User: The target is a putative two-component response regulator from the Rhizobium/Agrobacterium group.

Target sequence: MQPQPQLLVVEDDGLIRLDLVDMVSDLGCFAYEASTADQAVKLLEDKNSITAILTDIDMPGAINGLGLANVAHRRWPHIKVVVISGRYNPAEGILPPGAIFLTKPVSQNSVEKALSDIGLFL

Starting nanobody, numbered sequentially: EVQLVESGGGLVQPGGSLRLSCAASGFTFSRYSMSWVRQAPGKGLEWVATIGARGEFIDYVDSVKGRFTISRDNAKKSLYLQMNSLRAEDTAVYYCAKGPGPLGRIKYRGQGTLVTVSS

Folding the sequences together gives this model.
């Protein structure tokens, strides 16, 4: 029996975060939630079961979603990251290996495909 | 079919308190994050608070922090909002919500419960 995939959804807007969490819950995943990159890092330190991160690129604070992806890659290289962006722009920063961009607007199907592409549903 | 039924609204003076309840059915309540959202007269929806499926994640819009407390009881399939130190700007219809769909619309919400804060 395969364990339920556990993700971390990182998004500062409460309505967008609710929508993303609901989508991943419908896909059979459990979602931890964070509204800042700092909260996300604390969860990653506390929870060894998280295997993927779904983060918005646009977050206020010291680091954004790209910054979070790079921190996660350095500290937890087995964790795969999907970075959601309002416009796909490779010049906004360098994704760590194995991470992908997902362009807004997101849908259940696009989230499912992105999570499948990073290997969450083996 | 997903059903959400809000209750507990009413008329209260500034500084007063109210407790809202939401009864959920038609889905596995314990698997989903739940939110309270509100709509003041003539305005759009505003997110108020979220509580995670297991109760471990809680967040509030800045304007209600320290005054409102969200909670849930998964055994009773119920969501709550304790509202203290109410202000006139808290006047709105309050909705219990499961996942707002694309474009910011609430996909699943009840009829709402009206909270009026007035002298």
């Amino acid at each position: 029996m395969q364990p339920q995939p556990q993700l971390l959804v990182v998004e500062d807007d409460g309505l967008i975060r609710l929508d993303l969490v609901d989508m991943v819950s419908d896909l059979g995943c459990f979602a931890y939630e964070a509204s800042t990159a700092d909260q996300a890092v604390k969860l990653l330190e506390d929870k060894n079961s998280i295997t993927a991160i779904l983060t918005d690129i646009d977050m206020p604070g010291a680091i954004n979603g790209l910054g979070l992806a790079n921190v996660a890659h350095r500290r937890w290289p087995h964790i795969k990251v999907v970075v959601i962006s309002g416009r796909y722009n490779p010049a906004e920063g360098i994704l760590p290996p194995g991470a992908i961009f997902l362009t807004k607007p997101v849908s259940q199907n696009s989230v499912e495909k992105a999570l499948s592409d990073i290997g969450l549903f083996l | 079919e997903v059903q959400l039924v809000e209750s507990g609204g009413g008329l209260v003076q500034p500084g007063g308190s109210l407790r809202l309840s939401c009864a959920a059915s038609g889905f596995t309540f314990s698997r989903y994050s739940m939110s309270w959202v509100r709509q003041a007269p003539g305005k759009g929806l505003e997110w108020v608070a979220t509580i995670g499926a297991r109760g471990e994640f809680i967040d509030y819009v800045d304007s209600v922090k320290g005054r409102f407390t969200i909670s849930r009881d998964n055994a009773k399939k119920s969501l709550y909002l304790q509202m203290n130190s109410l202000r006139a700007e808290d006047t709105a219809v309050y909705y219990c919500a499961k996942g707002p769909g694309p474009l910011g619309r609430i996909k699943y919400r009840g009829q709402g419960t009206l909270v009026t804060v007035s002298s």

All structures and binding effects here are computed estimates that await experimental confirmation.

Would P102T hurt how this binder sticks to the target?

Advisor: No, it's predicted to help. In CDR3, Pro102 only grazes target Asp19, while Thr102 grazes both Asp19 and Met23. Such faint contacts don't explain the gain, though removing proline may let the loop settle differently. This variant becomes the baseline.

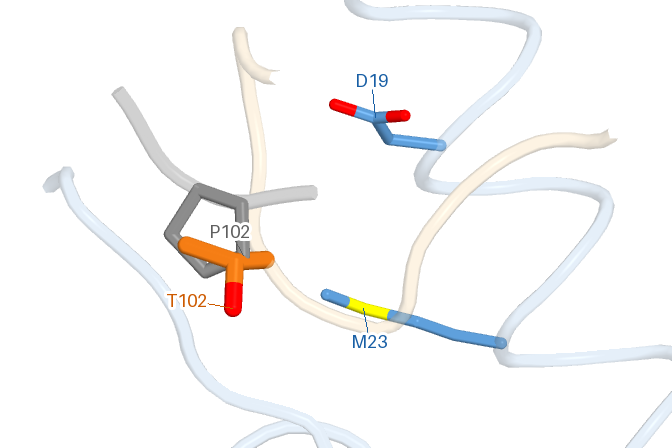
P102T near target Asp19 and Met23, with the old side chain gray, the new one orange and target residues blue. Throughout, dashed lines are the polar contacts of just the one model drawn; the discussion ignores those that don't recur across predictions.

User: Is the G101I and L103G variant predicted to bind more strongly?

Advisor: Yes, it appears to. Gly101 hardly reaches the target, whereas Ile101 rests against its helical residues Leu15, Leu18 and Asp19, with a backbone hydrogen bond to Asp19. Gly103 gives up leucine's contacts with target Leu20 and Val106, and binder Pro100 eases off Asp19. Covering the two leucines may outweigh those losses, but neither replacement is isolated here. Both carry forward.

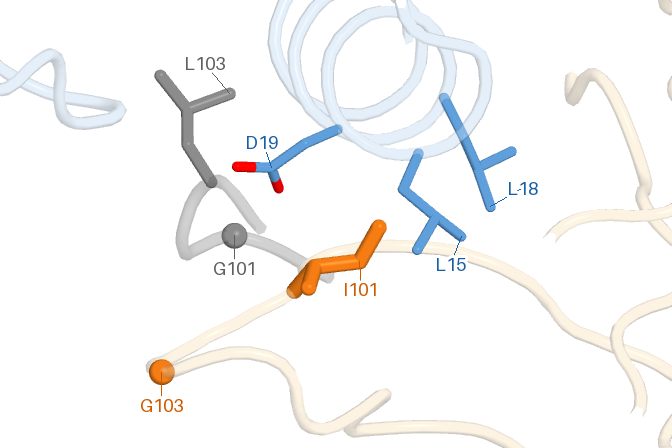
G101I and L103G with target Leu15, Leu18 and Asp19, the old binder overlaid on the new pose.

User: Is binding impaired by Y32H with R54G?

Advisor: Yes, predicted binding is severely impaired. In the baseline, CDR1's Tyr32 lies against target Asp22, Ser25 and Asp26 and hydrogen-bonds to Asp26, while CDR2's Arg54 leans on target Phe30. The variant has no reliable bound structure, so the cost of each smaller side chain is unclear.

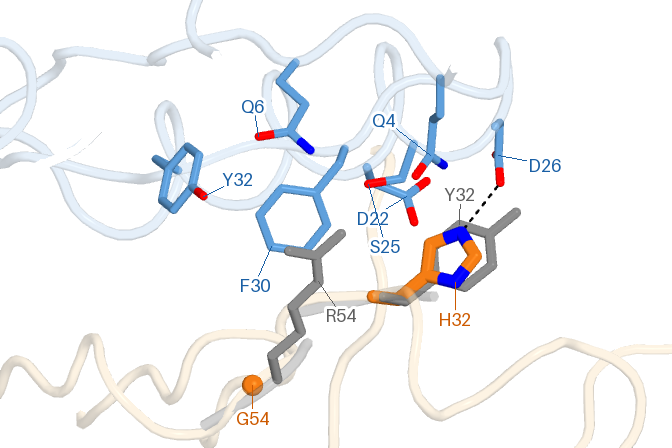
Y32H and R54G with target Asp22, Ser25, Asp26 and Phe30.

User: Would F57N hurt the binder's hold?

Advisor: Yes, it's predicted to hurt badly. Phe57 in CDR2 sits against target Arg17 and Glu33, and with asparagine the binder cannot be placed confidently. Even charged side chains have carbon stretches that a ring can cover, and a small polar amide probably cannot do that job.

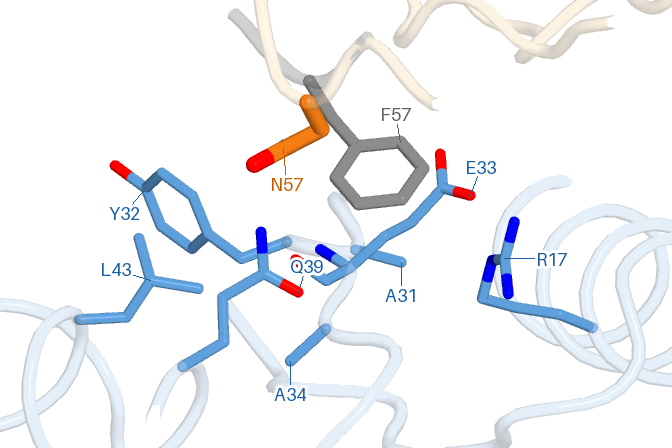
F57N overlaid on the baseline pose, near target Arg17, Glu33 and Ala34.

User: Is the Y32N and G99L variant predicted to bind more strongly?

Advisor: No, it's expected to bind far more weakly, with no dependable pose. It removes the binder's tyrosine beside target Asp26 and enlarges CDR3's Gly99, whose backbone hydrogen-bonds to target Asp22. Lost ring contacts, crowding in the loop or both could be responsible.

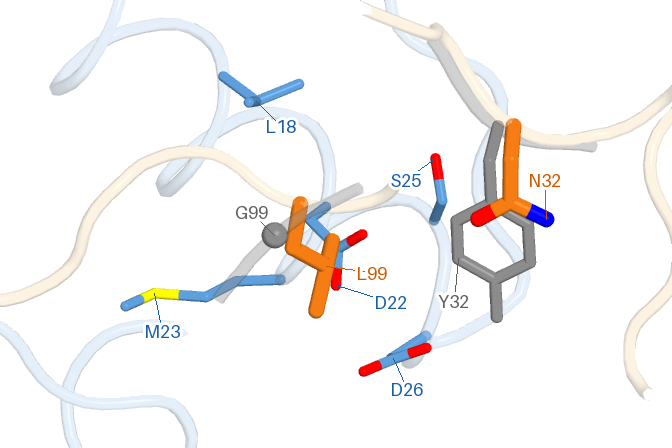
Y32N and G99L overlaid on the baseline pose, near target Leu18, Asp22 and Asp26.

User: Is binding impaired by S33G with D59G?

Advisor: Yes, heavily, according to the prediction. Ser33 in CDR1 hydrogen-bonds to target Glu33, and Asp59 in CDR2 forms a salt bridge with target Arg17. Glycines remove both side chains and may loosen the backbone. No convincing complex emerges to show which matters more.

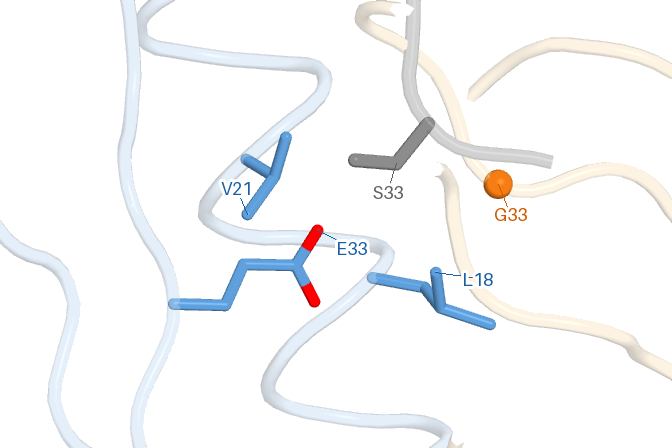
S33G with target Leu18, Val21 and Glu33.

User: Would Y32R with G99A hurt binding?

Advisor: Yes, it should hurt a great deal. Arginine in place of the binder's tyrosine seems chemically suited to target Asp22 and Asp26, but alanine adds a methyl group where Gly99 approaches Asp22. The pose is too uncertain to reveal new contacts.

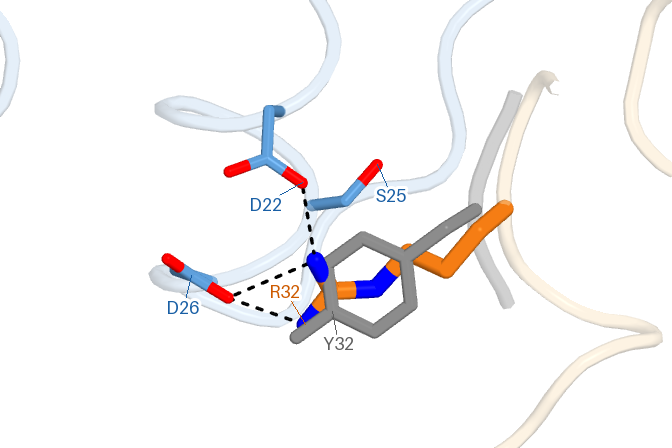
Y32R from the paired replacement, with target Asp22, Ser25 and Asp26.

User: Is Y32R alone predicted to strengthen binding?

Advisor: No, predicted binding is comparable. Arg32 keeps tyrosine's contact with target Ser25, forms salt bridges with Asp22 and Asp26, and hydrogen-bonds to the Asp22 backbone. Losses elsewhere, including binder Asp59's bridge to target Arg17, may offset this. The comparison implicates G99A in the previous drop, at least alongside arginine. The baseline keeps Tyr32.

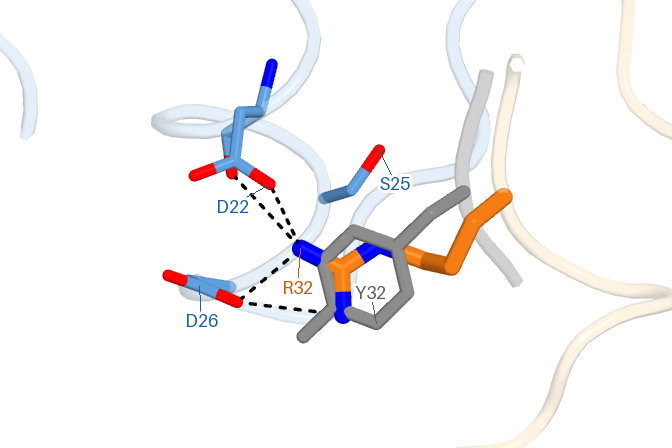
Y32R alone, with target Asp22, Ser25 and Asp26.

User: Is binding impaired by R54G with I101G?

Advisor: Yes, modelled binding falls sharply. Gly54 loses arginine's contact with target Phe30. Gly101 keeps the backbone hydrogen bond to target Asp19 but no longer covers Leu15 and Leu18. Stripping side chains from two patches plausibly explains the drop, though their shares are unknown.

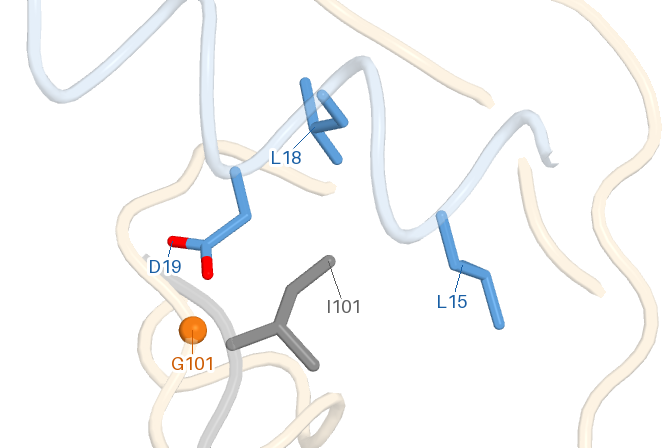
I101G with target Leu15, Leu18 and Asp19.

User: Is the P100L and I101G variant predicted to bind more strongly?

Advisor: Yes, stronger binding is expected. Pro100 only brushes the target, but Leu100 takes over Ile101's role, covering target Leu15 and Leu18 and bonding through its backbone to Asp19. Binder Thr102 gains backbone and side-chain hydrogen bonds to Asp19, and binder Lys98 gains a salt bridge to target Asp26. Moving the hydrophobic side chain seems to seat CDR3 better. This is the new baseline.

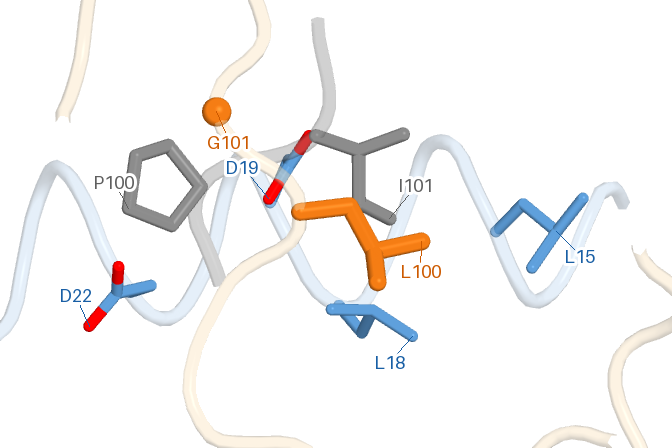
P100L and I101G with target Leu15, Leu18, Asp19 and Asp22.

User: Would E56Y with G101I hurt how the binder sticks?

Advisor: Yes, it's predicted to hurt greatly. Neither glutamate nor tyrosine at CDR2 position 56 holds a steady target contact, and now Ile101 doesn't either. Binder Leu100 slips off target Leu18, and both Leu100 and Thr102 lose their backbone bonds to target Asp19. Adjacent bulky residues may distort CDR3, although E56Y could contribute.

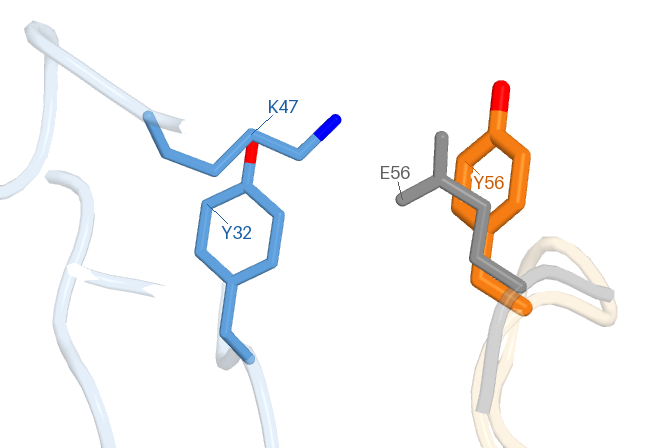
E56Y with target Tyr32 and Lys47.

User: Is binding impaired by F57M with D59L?

Advisor: Yes, the predicted loss is large, and no trustworthy pose remains. Methionine is hydrophobic but lacks the flat ring that Phe57 lays against target Arg17 and Glu33. Binder Asp59 now only skims target Arg17 and Ser35, yet leucine removes a negative charge near that arginine. Either change could matter.

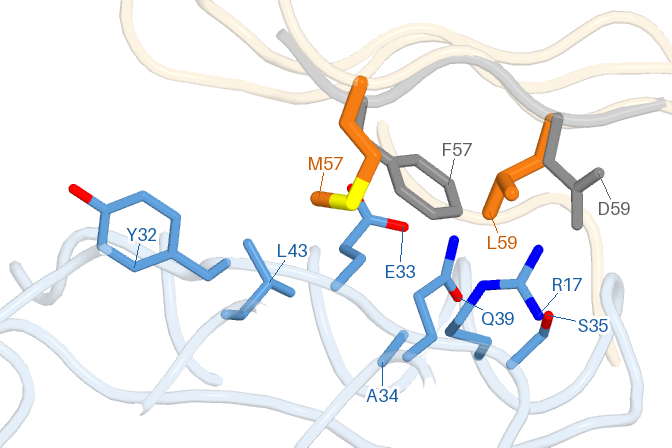
F57M and D59L overlaid on the baseline pose, near target Arg17, Glu33 and Ser35.

User: Would S33K with F57E hurt binding?

Advisor: Yes, it should hurt severely. On paper, Lys33 could pair with target Glu33 and Glu57 with target Arg17, but no credible complex supports that. Complementary charges apparently cannot replace the fit of serine's hydrogen bond and phenylalanine's ring together.

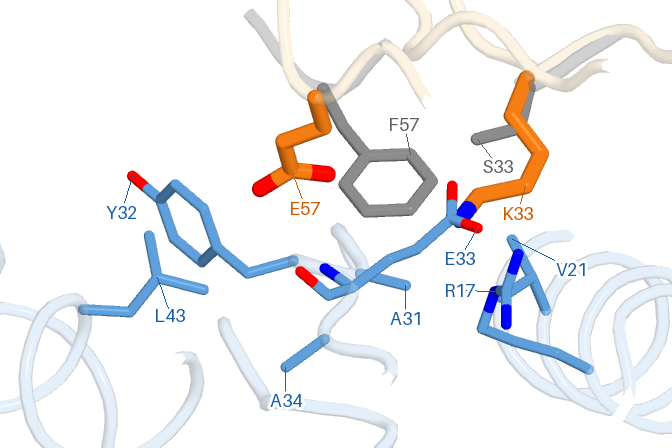
S33K and F57E overlaid on the baseline pose, near target Arg17, Val21 and Glu33.

User: Is the T102P variant predicted to bind more strongly?

Advisor: No, it's predicted to bind more weakly. Proline has neither a backbone NH nor a hydroxyl, and both of Thr102's hydrogen bonds to target Asp19 disappear. Binder Arg105 also loses its contacts with target Asp22 and Met23. This agrees with the earlier preference for threonine, which stays.

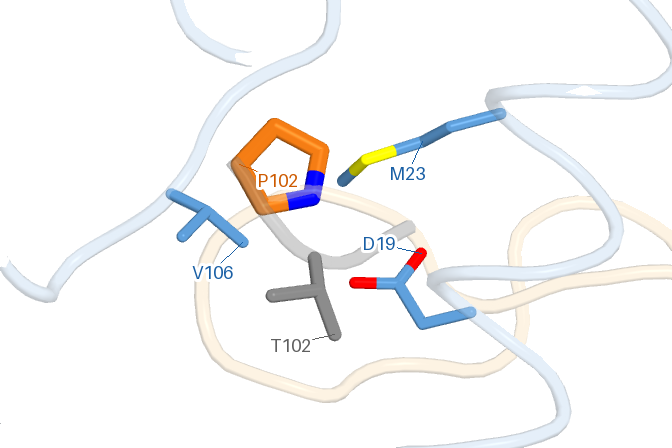
T102P with target Asp19, Met23 and Val106.

User: Is binding impaired by Y32W?

Advisor: Yes, computed binding is far weaker, and the binder's placement becomes uncertain. Tryptophan is still aromatic, but it lacks the hydroxyl tyrosine offers target Asp26, and its wider ring may fit poorly beside Ser25. Since arginine is tolerated in an earlier baseline, a well-placed hydrogen-bond donor may count for more than aromaticity.

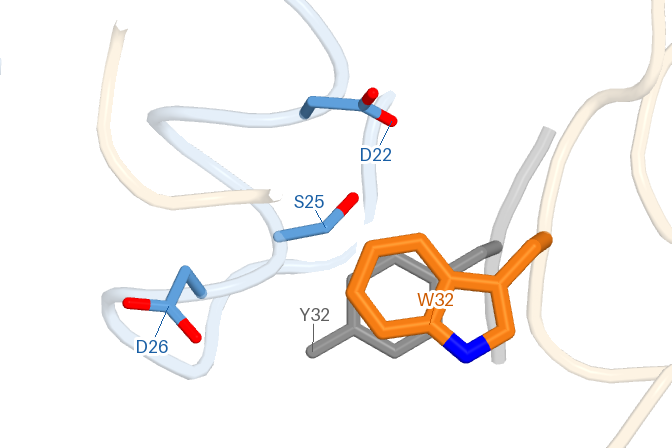
Y32W with target Asp22, Ser25 and Asp26.

User: Would A53M with L100Y hurt the binder's hold?

Advisor: Yes, it's predicted to hurt a lot. In CDR2, Met53 settles against target Phe30 and Ala31, where alanine scarcely reaches Phe30. Tyr100 touches target Leu15 and Asp19 but loses Leu18 and the backbone bond to Asp19, and binder Thr102 loses its hydrogen bonds too. That suggests tyrosine unsettles CDR3, though the replacements aren't separated.

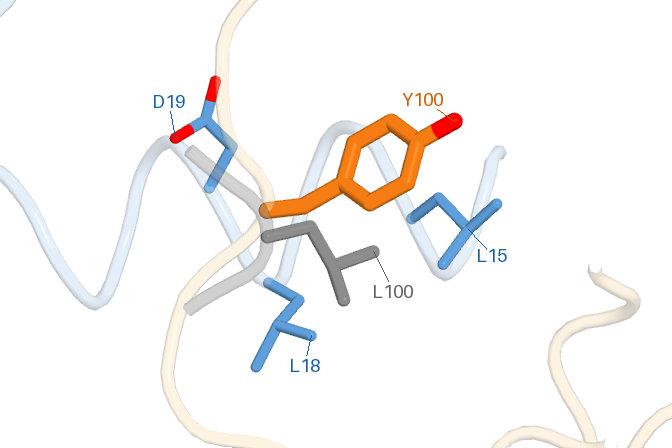
L100Y with target Leu15, Leu18 and Asp19.

User: Is the Y32K and G99L variant predicted to bind more strongly?

Advisor: No, much weaker binding is expected, without a reliable pose. Lysine could suit the target's acidic patch but may not reproduce tyrosine's fit against Ser25 and Asp26. Binder Gly99 lies just within reach of target Leu18, Asp19 and Asp22, where leucine may lack room. Neither replacement is kept.

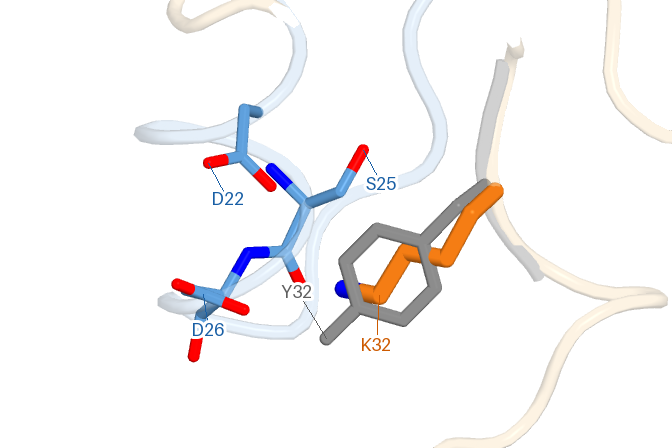
Y32K overlaid on the baseline pose, near target Asp22, Ser25 and Asp26.

User: Which design is best overall, and what does this target want?

Advisor: The best carries P100L, P102T and L103G, with position 101 back to glycine. It has a confidently modelled interface and is predicted to bind far better than the start.

Final sequence: EVQLVESGGGLVQPGGSLRLSCAASGFTFSRYSMSWVRQAPGKGLEWVATIGARGEFIDYVDSVKGRFTISRDNAKKSLYLQMNSLRAEDTAVYYCAKGLGTGGRIKYRGQGTLVTVSS

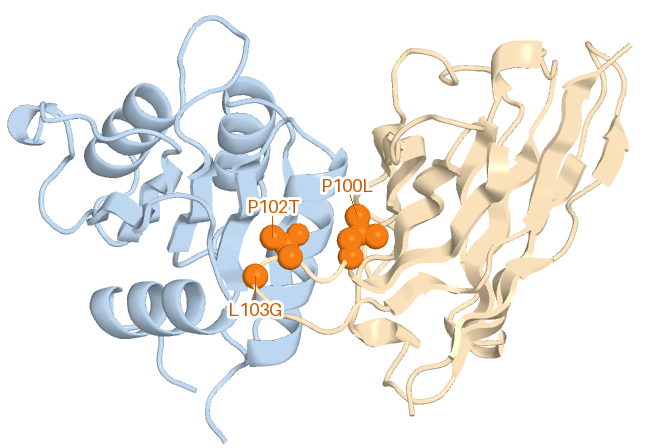
The final complex, with the target pale blue, the binder pale orange and side chains that differ from the start as orange spheres.

The predictions favor one aliphatic CDR3 side chain over target Leu15 and Leu18, best supplied by Leu100 beside Gly101, with Thr102 hydrogen-bonding to target Asp19. The target's acidic Asp22 and Asp26 are met by positive charges and hydrogen-bond donors from binder Lys98, Arg105 and Tyr32.

They also favor keeping the binder's Phe57 ring against target Arg17 and Glu33. Binder Ser33 bonds to Glu33, Arg54 rests on target Phe30, and framework Trp47 covers target Gly14 and Leu15, though their individual contributions are untested.

On the binder, the predictions argue against tryptophan at 32, asparagine at 57 and proline at 102. More tentatively, since the evidence comes from paired replacements, they disfavor enlarging Gly99, placing tyrosine at 100, or having bulky side chains at both 100 and 101.